A surface that combines exposed hydrophobic side chains, flanking charges and the edge of a strand asks a binder to reconcile nonpolar packing with polar interactions. Such was the site on the putative pterin-4-alpha-carbinolamine dehydratase against which these variants of a 77-residue minibinder were ranked.

Target sequence: MSTPRTPGRSMQPLTGEARRQALASLPGWREVDGRDAIQRRFVFGDFSEAFGFMTRVALVAEKLDHHPEWCNVYNRVEVTLSTHDAGGLTARDVELAAAMDRIAGAGSG

Starting binder: STAEITGNTITVRMDRPLDDLTEEDIDEIFDYLLRAYRLARRTGEKIRIIFEFAGGTIDDLLLYFDKEDRRWFEFLN

Folding the sequences together gives this model.
């Protein structure tokens, strides 16, 4: 990352009720066994749609200064979100997850 | 936008800030990223692409083709 970290963003892992509410707001995402992270697989009609999704997510990720762990195979994008500096799932992961869901939903209509 | 190529790095200069991109700008970014990906796939090289916006730069994008890692589009770091 070539820019300074933006001050004022929460870097604390989500716990308790805040965590439960965050996960409830992300029904397509599942917790990863053995790791404080969430994951989701997105499936598109073809490679072009998957790549377009990744393009739009990349721009959001840069605006948020928070990046996914992801891979693409043809029409699928597999995403894992966690905040390495915090050692777990944070509000930044939830924000990025919600953005990904919106981008994927807008593309499918 | 304008693009300059030096080795395996493509630098793209965009007219607008990252926070103020139009749909046309996003289509253009898609086209540059897809071209970089196709080049990486054809050559087997890792292609770095840098987008210079008004007020900021995205310089952590790496395009490559690696079936075993299932990665074709990566942020550096």
């Amino acid at each position: 990352m070539s820019t300074p970290r933006t001050p004022g963003r929460s870097m604390q892992p989500l716990t308790g009720e805040a965590r439960r509410q965050a996960l409830a707001s992300l029904p397509g995402w599942r917790e990863v066994d053995g790791r404080d992270a969430i994951q989701r697989r997105f499936v598109f009609g073809d490679f072009s749609e998957a790549f377009g999704f990744m393009t739009r997510v990349a721009l959001v990720a840069e605006k948020l200064d928070h990046h996914p762990e992801w891979c693409n195979v043809y029409n699928r994008v597999e995403v894992t979100l966690s905040t390495h500096d915090a050692g777990g799932l944070t509000a930044r992961d939830v924000e990025l997850a919600a953005a990904m869901d919106r981008i994927a939903g807008a593309g499918s209509g | 936008s304008t693009a300059e190529i030096t080795g395996n790095t493509i630098t793209v200069r965009m007219d607008r800030p990252l926070d103020d991109l139009t749909e046309e700008d996003i289509d253009e970014i898609f086209d540059y990223l897809l071209r970089a990906y196709r080049l990486a796939r054809r050559t087997g090289e890792k292609i770095r692409i840098i987008f210079e916006f008004a007020g900021g730069t995205i310089d952590d994008l790496l395009l490559y083709f690696d079936k075993e890692d299932r990665r074709w589009f990566e942020f550096l770091n």

All structures and shifts in binding came from computation, not experiment. Initially, the binder's first helix lay across the target's helical residues from Phe47 to Leu59, while its fifth strand ran beside target Trp70 to Val73. Each mutant was made from the incumbent, the best design so far, and compared with it. Mutated positions always belonged to the binder.

## Mutant 1: positions 26 and 34

Following introduction of tyrosine in place of Ile26 and isoleucine in place of Leu34, predicted binding was greatly reduced. These helix residues had rested against the target, Ile26 on Arg56 and Leu59, and Leu34 on Phe51. The mutant could not be placed reliably, so crowding by the larger ring remained only a possible explanation. The starting design stayed the incumbent.

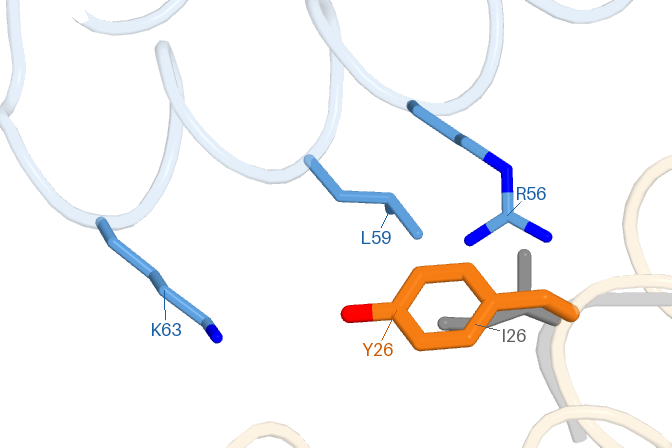
Tyrosine (orange) in place of Ile26 (gray), with target Arg56, Leu59 and Lys63 in blue. Only one of the repeated predictions is pictured each time, with dashes for its possible hydrogen bonds; the text goes by what most predictions agree on, which may be fewer bonds.

## Mutant 2: positions 34 and 75

Carrying tryptophan in place of Leu34 and isoleucine in place of Phe75, the binder formed a weaker predicted interaction than the incumbent. Tryptophan kept target Phe51 and added Phe47 and Ser48, whereas isoleucine, on the fifth strand, kept target Ala58 and His67 but lost Pro68 and Trp70. Target Glu62 also exchanged binder Ile58 for the like-charged Asp59 as a neighbour. Lost packing and repulsion may both have contributed.

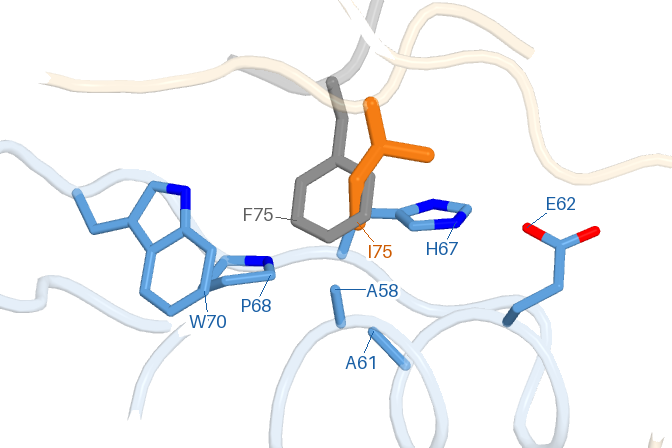
Isoleucine in place of Phe75, with target Ala58, His67, Pro68 and Trp70.

## Mutant 3: positions 23 and 75

Isoleucine in place of Glu23, with tyrosine in place of Phe75, seemed to diminish modelled affinity sharply. No dependable complex emerged. Isoleucine could not reproduce the salt bridge from helical Glu23 to target Arg56, and tyrosine added a hydroxyl to a ring that had sat among target Ala58, His67, Pro68 and Trp70. Either could have been costly.

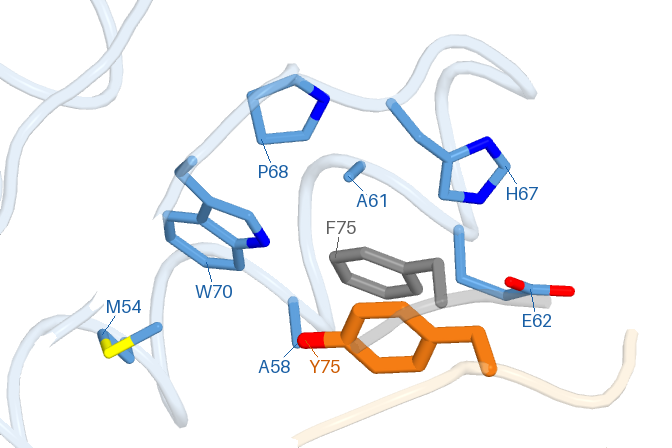
Tyrosine in place of Phe75, with target Ala58, His67, Pro68 and Trp70.

## Mutant 4: positions 29 and 73

Consider methionine in place of Ile29 and isoleucine in place of Phe73. Relative to the incumbent, computed affinity was much lower, and the binding geometry was uncertain. Helical Ile29 had touched target Leu59, while Phe73 had met target Phe51, Met54 and Ala58 and made a backbone hydrogen bond to Trp70. Both replacements were hydrophobic, suggesting a problem of shape.

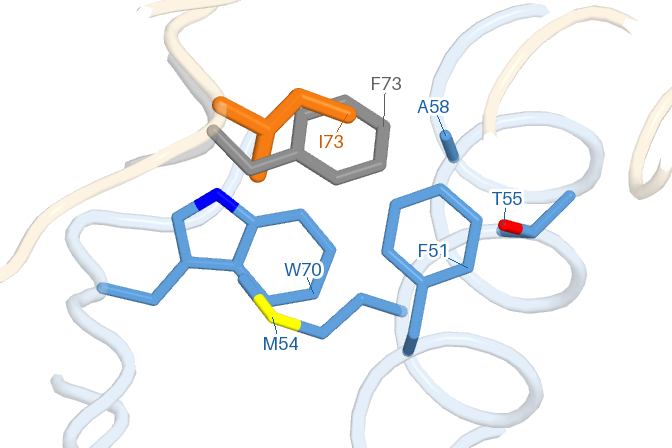
Isoleucine in place of Phe73, with target Phe51, Met54, Ala58 and Trp70.

## Mutant 5: positions 18 and 58

With tyrosine in place of Leu18 and leucine in place of Ile58, predicted binding fell steeply. From its loop, Leu18 had reached target Leu59, Glu62 and Lys63, and Ile58 on the binder's fourth strand had shared that glutamate. The new shapes may have fitted this patch poorly, but there was no trustworthy arrangement to inspect.

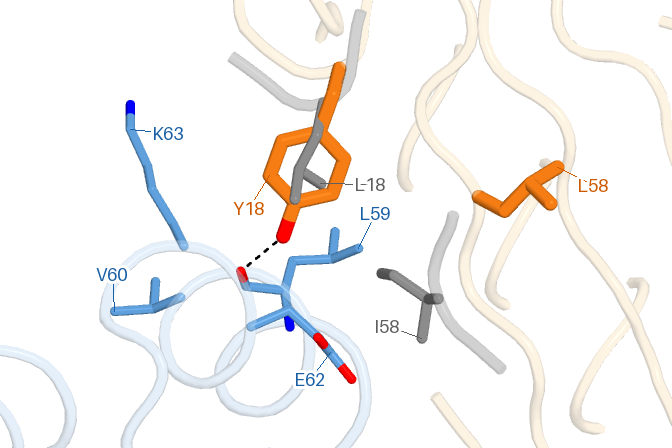
Tyrosine in place of Leu18 and leucine in place of Ile58, with target Leu59, Glu62 and Lys63.

## Mutant 6: positions 59 and 71

Carrying leucine in place of Asp59 and lysine in place of Arg71, the binder formed a far stronger predicted interaction and became the incumbent. Asp59, on the fourth strand, had lacked a stable partner. Leucine settled against target Ala58, Leu59 and Glu62, while binder Ile58 lost that glutamate. Arg71 had only grazed target Trp70 and Cys71, whereas lysine lay against target Phe47 and Asn72 and formed a backbone-to-backbone hydrogen bond with the latter. Added nonpolar burial, removal of a negative charge near Glu62 and better strand pairing were all plausible causes.

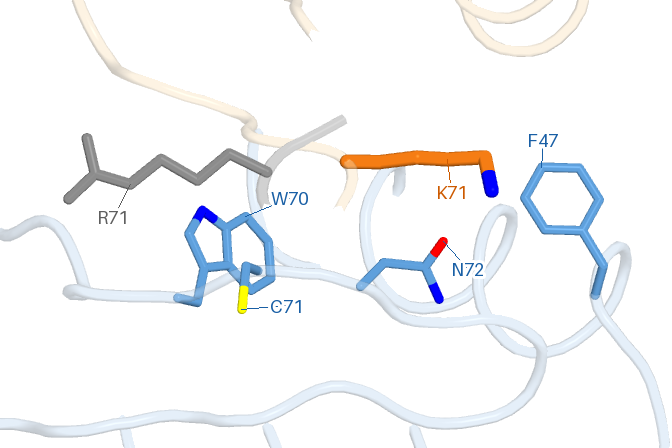
Lysine in place of Arg71, with target Phe47, Trp70, Cys71 and Asn72.

## Mutant 7: positions 34 and 75

Glutamine in place of Leu34, with arginine in place of Phe75, appeared to diminish predicted affinity severely. In the incumbent, Leu34 had covered target Phe47 and Phe51, and Phe75 had contacted target Ala58, Ala61, His67, Pro68 and Trp70. A polar amide may have suited the two phenyl rings poorly, but without a credible complex or a single mutant the cause stayed unresolved.

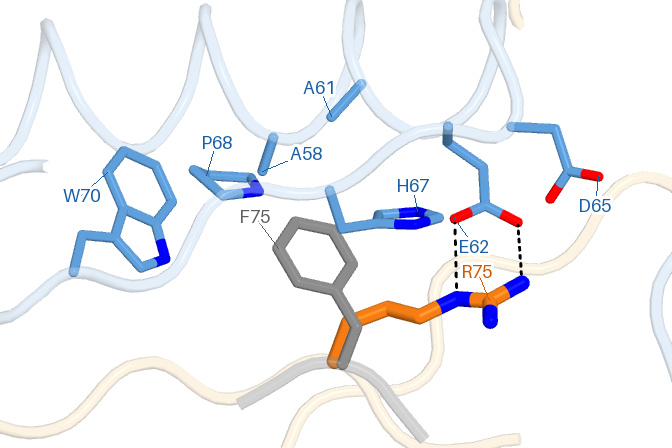
Arginine in place of Phe75, with target Ala58, Glu62, His67 and Trp70.

## Mutant 8: positions 23 and 37

Consider leucine in place of Glu23 and valine in place of Tyr37. Expected affinity dropped far below the incumbent's, and no clear binding mode remained. These helix mutations removed both the charge that had paired with target Arg56 and a ring that had leaned on target Phe51. A second large loss involving Glu23 suggested that its salt bridge mattered.

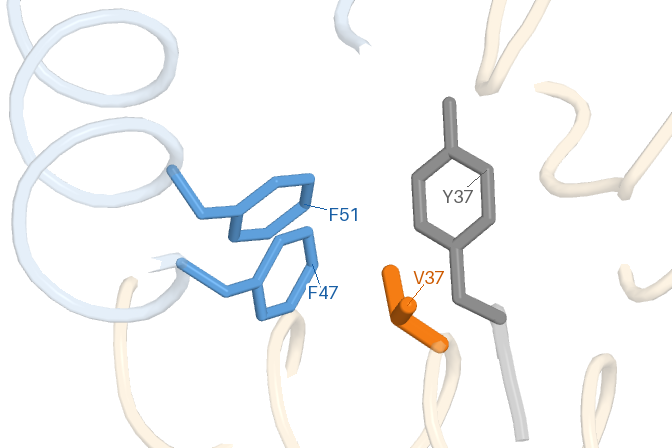
Valine in place of Tyr37, with target Phe47 and Phe51.

## Mutant 9: positions 30 and 59

Following introduction of histidine in place of Phe30 and arginine in place of binder Leu59, computed binding was greatly reduced. Phe30 had spanned target Phe51, Gly52 and Thr55, and the leucine had covered target Ala58, Leu59 and Glu62. Both replacements were more polar and probably harder to bury, although the mutant's placement was too doubtful to show this.

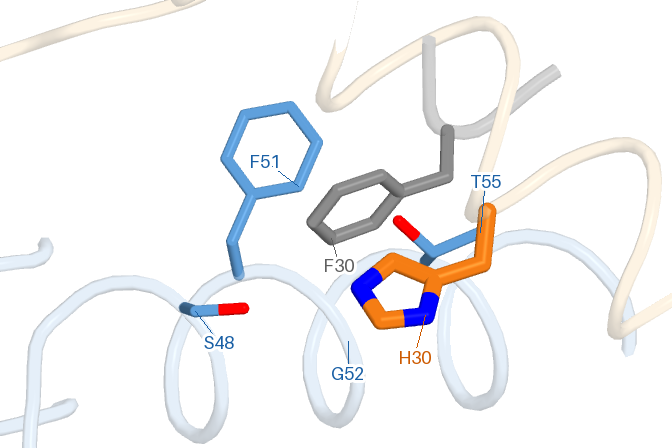
Histidine in place of Phe30, with target Phe51, Gly52 and Thr55.

## Mutant 10: positions 33 and 75

Bearing methionine in place of Leu33 and threonine in place of Phe75, the binder was predicted to interact more weakly than the incumbent. Methionine, in the helix, retained target Phe51 but lost Thr55. Threonine merely brushed target His67, giving up the ring's contacts with Ala58, Ala61, Pro68 and Trp70. It was probably too short to cover that patch.

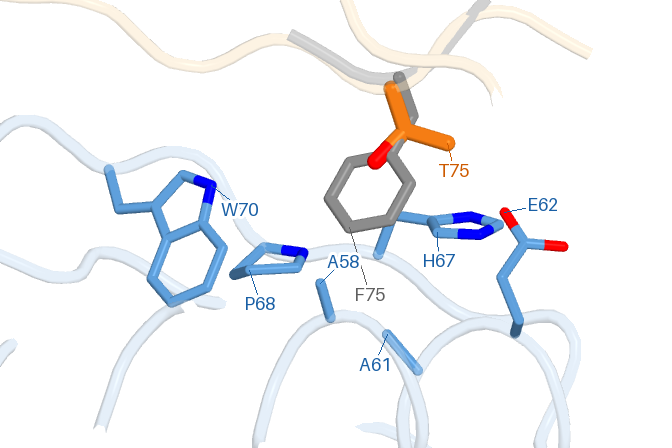
Threonine in place of Phe75, with target Ala58, Ala61, His67, Pro68 and Trp70.

## Mutant 11: positions 71 and 73

Phenylalanine in place of Lys71, with methionine in place of Phe73, seemed to enhance modelled affinity, and both passed into the new incumbent. Position 71 exchanged target Phe47 for Phe51 while keeping Asn72. Methionine gave up target Phe51 but held Met54 and Trp70, and both positions preserved their backbone hydrogen bonds. The aromatic contact with Phe51 thus moved along the strand, perhaps allowing a better joint fit, though neither mutation was tested alone.

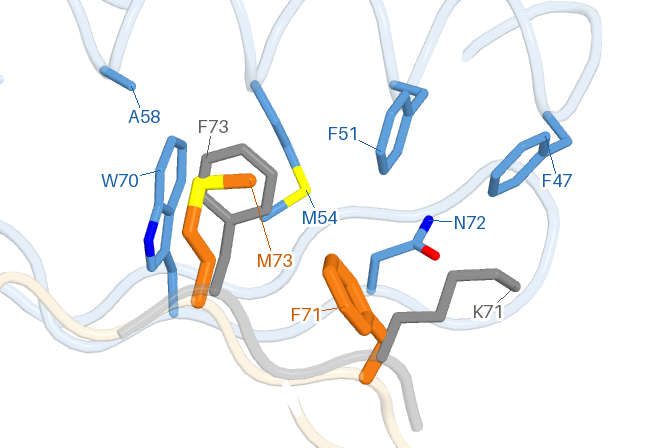
Phenylalanine in place of Lys71 and methionine in place of Phe73, with target Phe51, Met54, Trp70 and Asn72.

## Mutant 12: positions 30 and 77

Consider tyrosine in place of Phe30 and histidine in place of Asn77. Predicted affinity was neither appreciably raised nor lowered, and the incumbent stood. Tyrosine covered the same target Phe51, Gly52 and Thr55, apparently with room for its hydroxyl. At the terminal loop, Asn77 had skimmed target Glu62, Asp65 and His67, and histidine skimmed only Glu62.

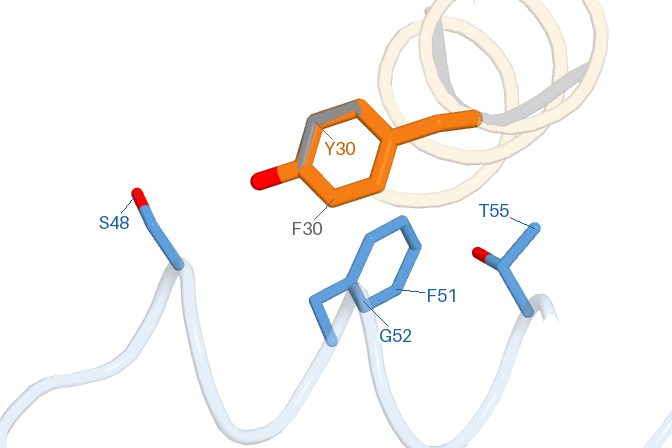
Tyrosine in place of Phe30, with target Phe51, Gly52 and Thr55.

## Mutant 13: positions 34 and 75

With methionine in place of both Leu34 and Phe75, computed binding was essentially unaltered, and neither was kept. Met34 preserved contact with target Phe47 and Phe51. Met75 held target Ala58, Ala61 and His67, lost Pro68 and Trp70, and gained Glu62, which binder Asn77 also engaged. These gains may have offset the losses.

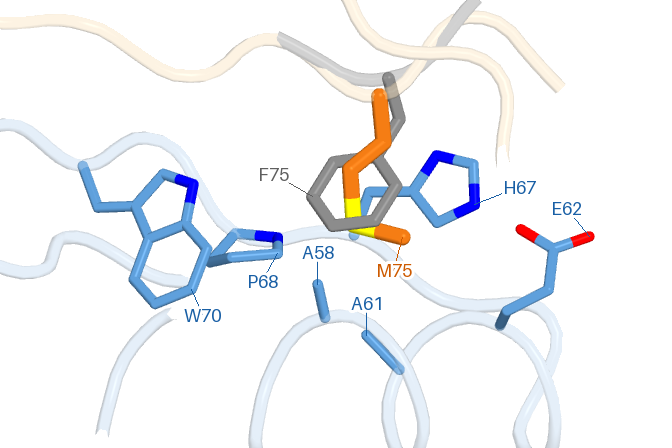
Methionine in place of Phe75, with target Ala58, Ala61, Glu62 and His67.

## Mutant 14: positions 33 and 37

Carrying isoleucine in place of Leu33 and alanine in place of Tyr37, the binder roughly matched the incumbent's predicted interaction without displacing it. Isoleucine kept target Phe51 but lost Thr55, while alanine lost target Phe47 and scarcely reached Phe51. Binder Leu59 also parted from target Leu59. The contacts did not explain this tolerance, but the apparent dispensability of Tyr37 pointed further to Glu23 in mutant 8.

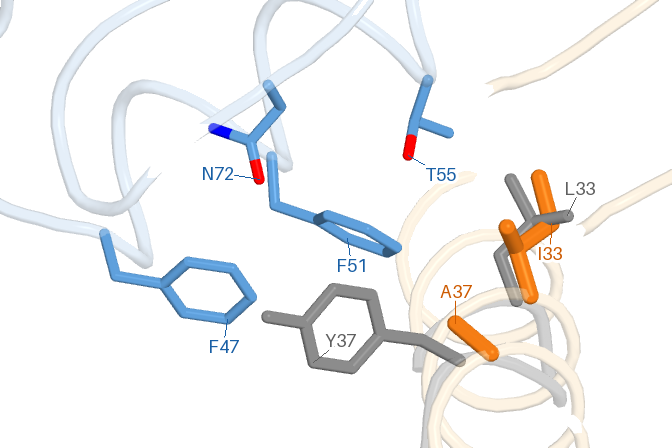
Isoleucine in place of Leu33 and alanine in place of Tyr37, with target Phe47, Phe51 and Thr55.

## Mutant 15: positions 33 and 37

Methionine in place of Leu33, with arginine in place of Tyr37, seemed to leave predicted affinity about intact, so the incumbent remained. Methionine this time retained both target Phe51 and Thr55. Arginine lay against target Phe47 and Phe51, its long chain and flat charged group perhaps standing in for the ring. Binder Leu59 again lost touch with target Leu59.

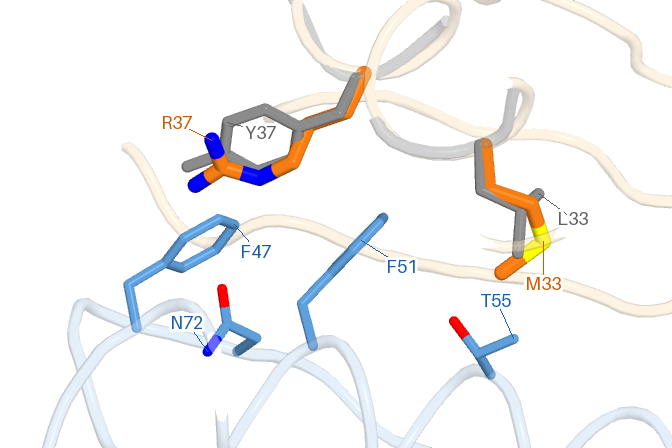
Methionine in place of Leu33 and arginine in place of Tyr37, with target Phe47, Phe51 and Thr55.

## Mutant 16: positions 70 and 75

Consider valine in place of Arg70 and arginine in place of Phe75. Modelled affinity stayed about level with the incumbent's, and neither was adopted. Valine preserved contact with Cys71 and Val73 on the target's strand. Arg75 kept only target His67 among the ring's partners but formed a salt bridge with target Glu62, possibly in compensation. This made glutamine at position 34 the likelier liability in mutant 7, although the backgrounds differed.

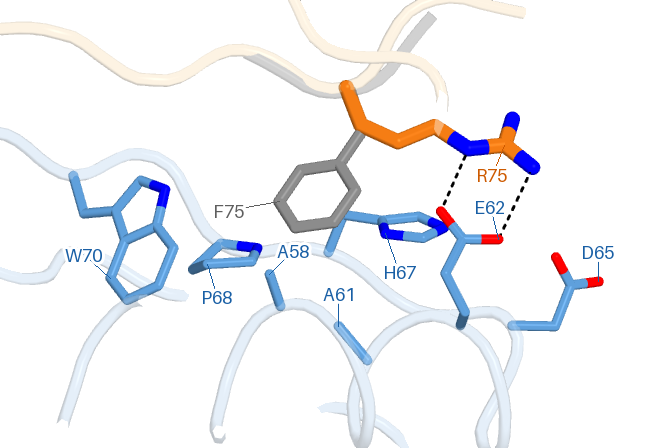
Arginine in place of Phe75, with target Ala58, Glu62, His67 and Trp70.

## What the predictions favored

The best design was mutant 11, which ranked far above the start and had a confidently predicted interface. It carried leucine in place of Asp59, phenylalanine in place of Arg71 and methionine in place of Phe73.

Final binder: STAEITGNTITVRMDRPLDDLTEEDIDEIFDYLLRAYRLARRTGEKIRIIFEFAGGTILDLLLYFDKEDRFWMEFLN

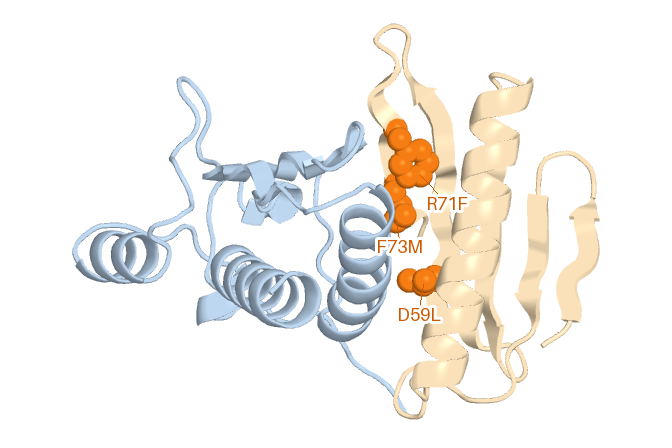
The whole final complex, with the target pale blue, the binder pale orange and side chains differing from the start as orange spheres.

The predictions favored nonpolar side chains on the binder's strands: leucine at 59 against the target's helix, and phenylalanine at 71 paired with methionine at 73 over target Phe51, Met54 and Trp70, supported by backbone hydrogen bonds to target Asn72 and Trp70. On the binder's helix, they favored glutamate at 23 opposite target Arg56, phenylalanine or tyrosine at 30, and leucine or methionine at 34. Binder position 75 accepted phenylalanine, methionine or arginine, while 33, 37, 70 and 77 showed room for change.

Because mutations came in pairs, what to avoid could only be inferred. Predicted losses accompanied removal of the charge at binder position 23, glutamine at 34, histidine at 30 with arginine at 59, isoleucine at 73, and isoleucine, threonine or tyrosine at 75. They also accompanied each reshaping of binder Leu18, Ile26 or Ile29, so the favored choice was to keep those aliphatic side chains around target Leu59.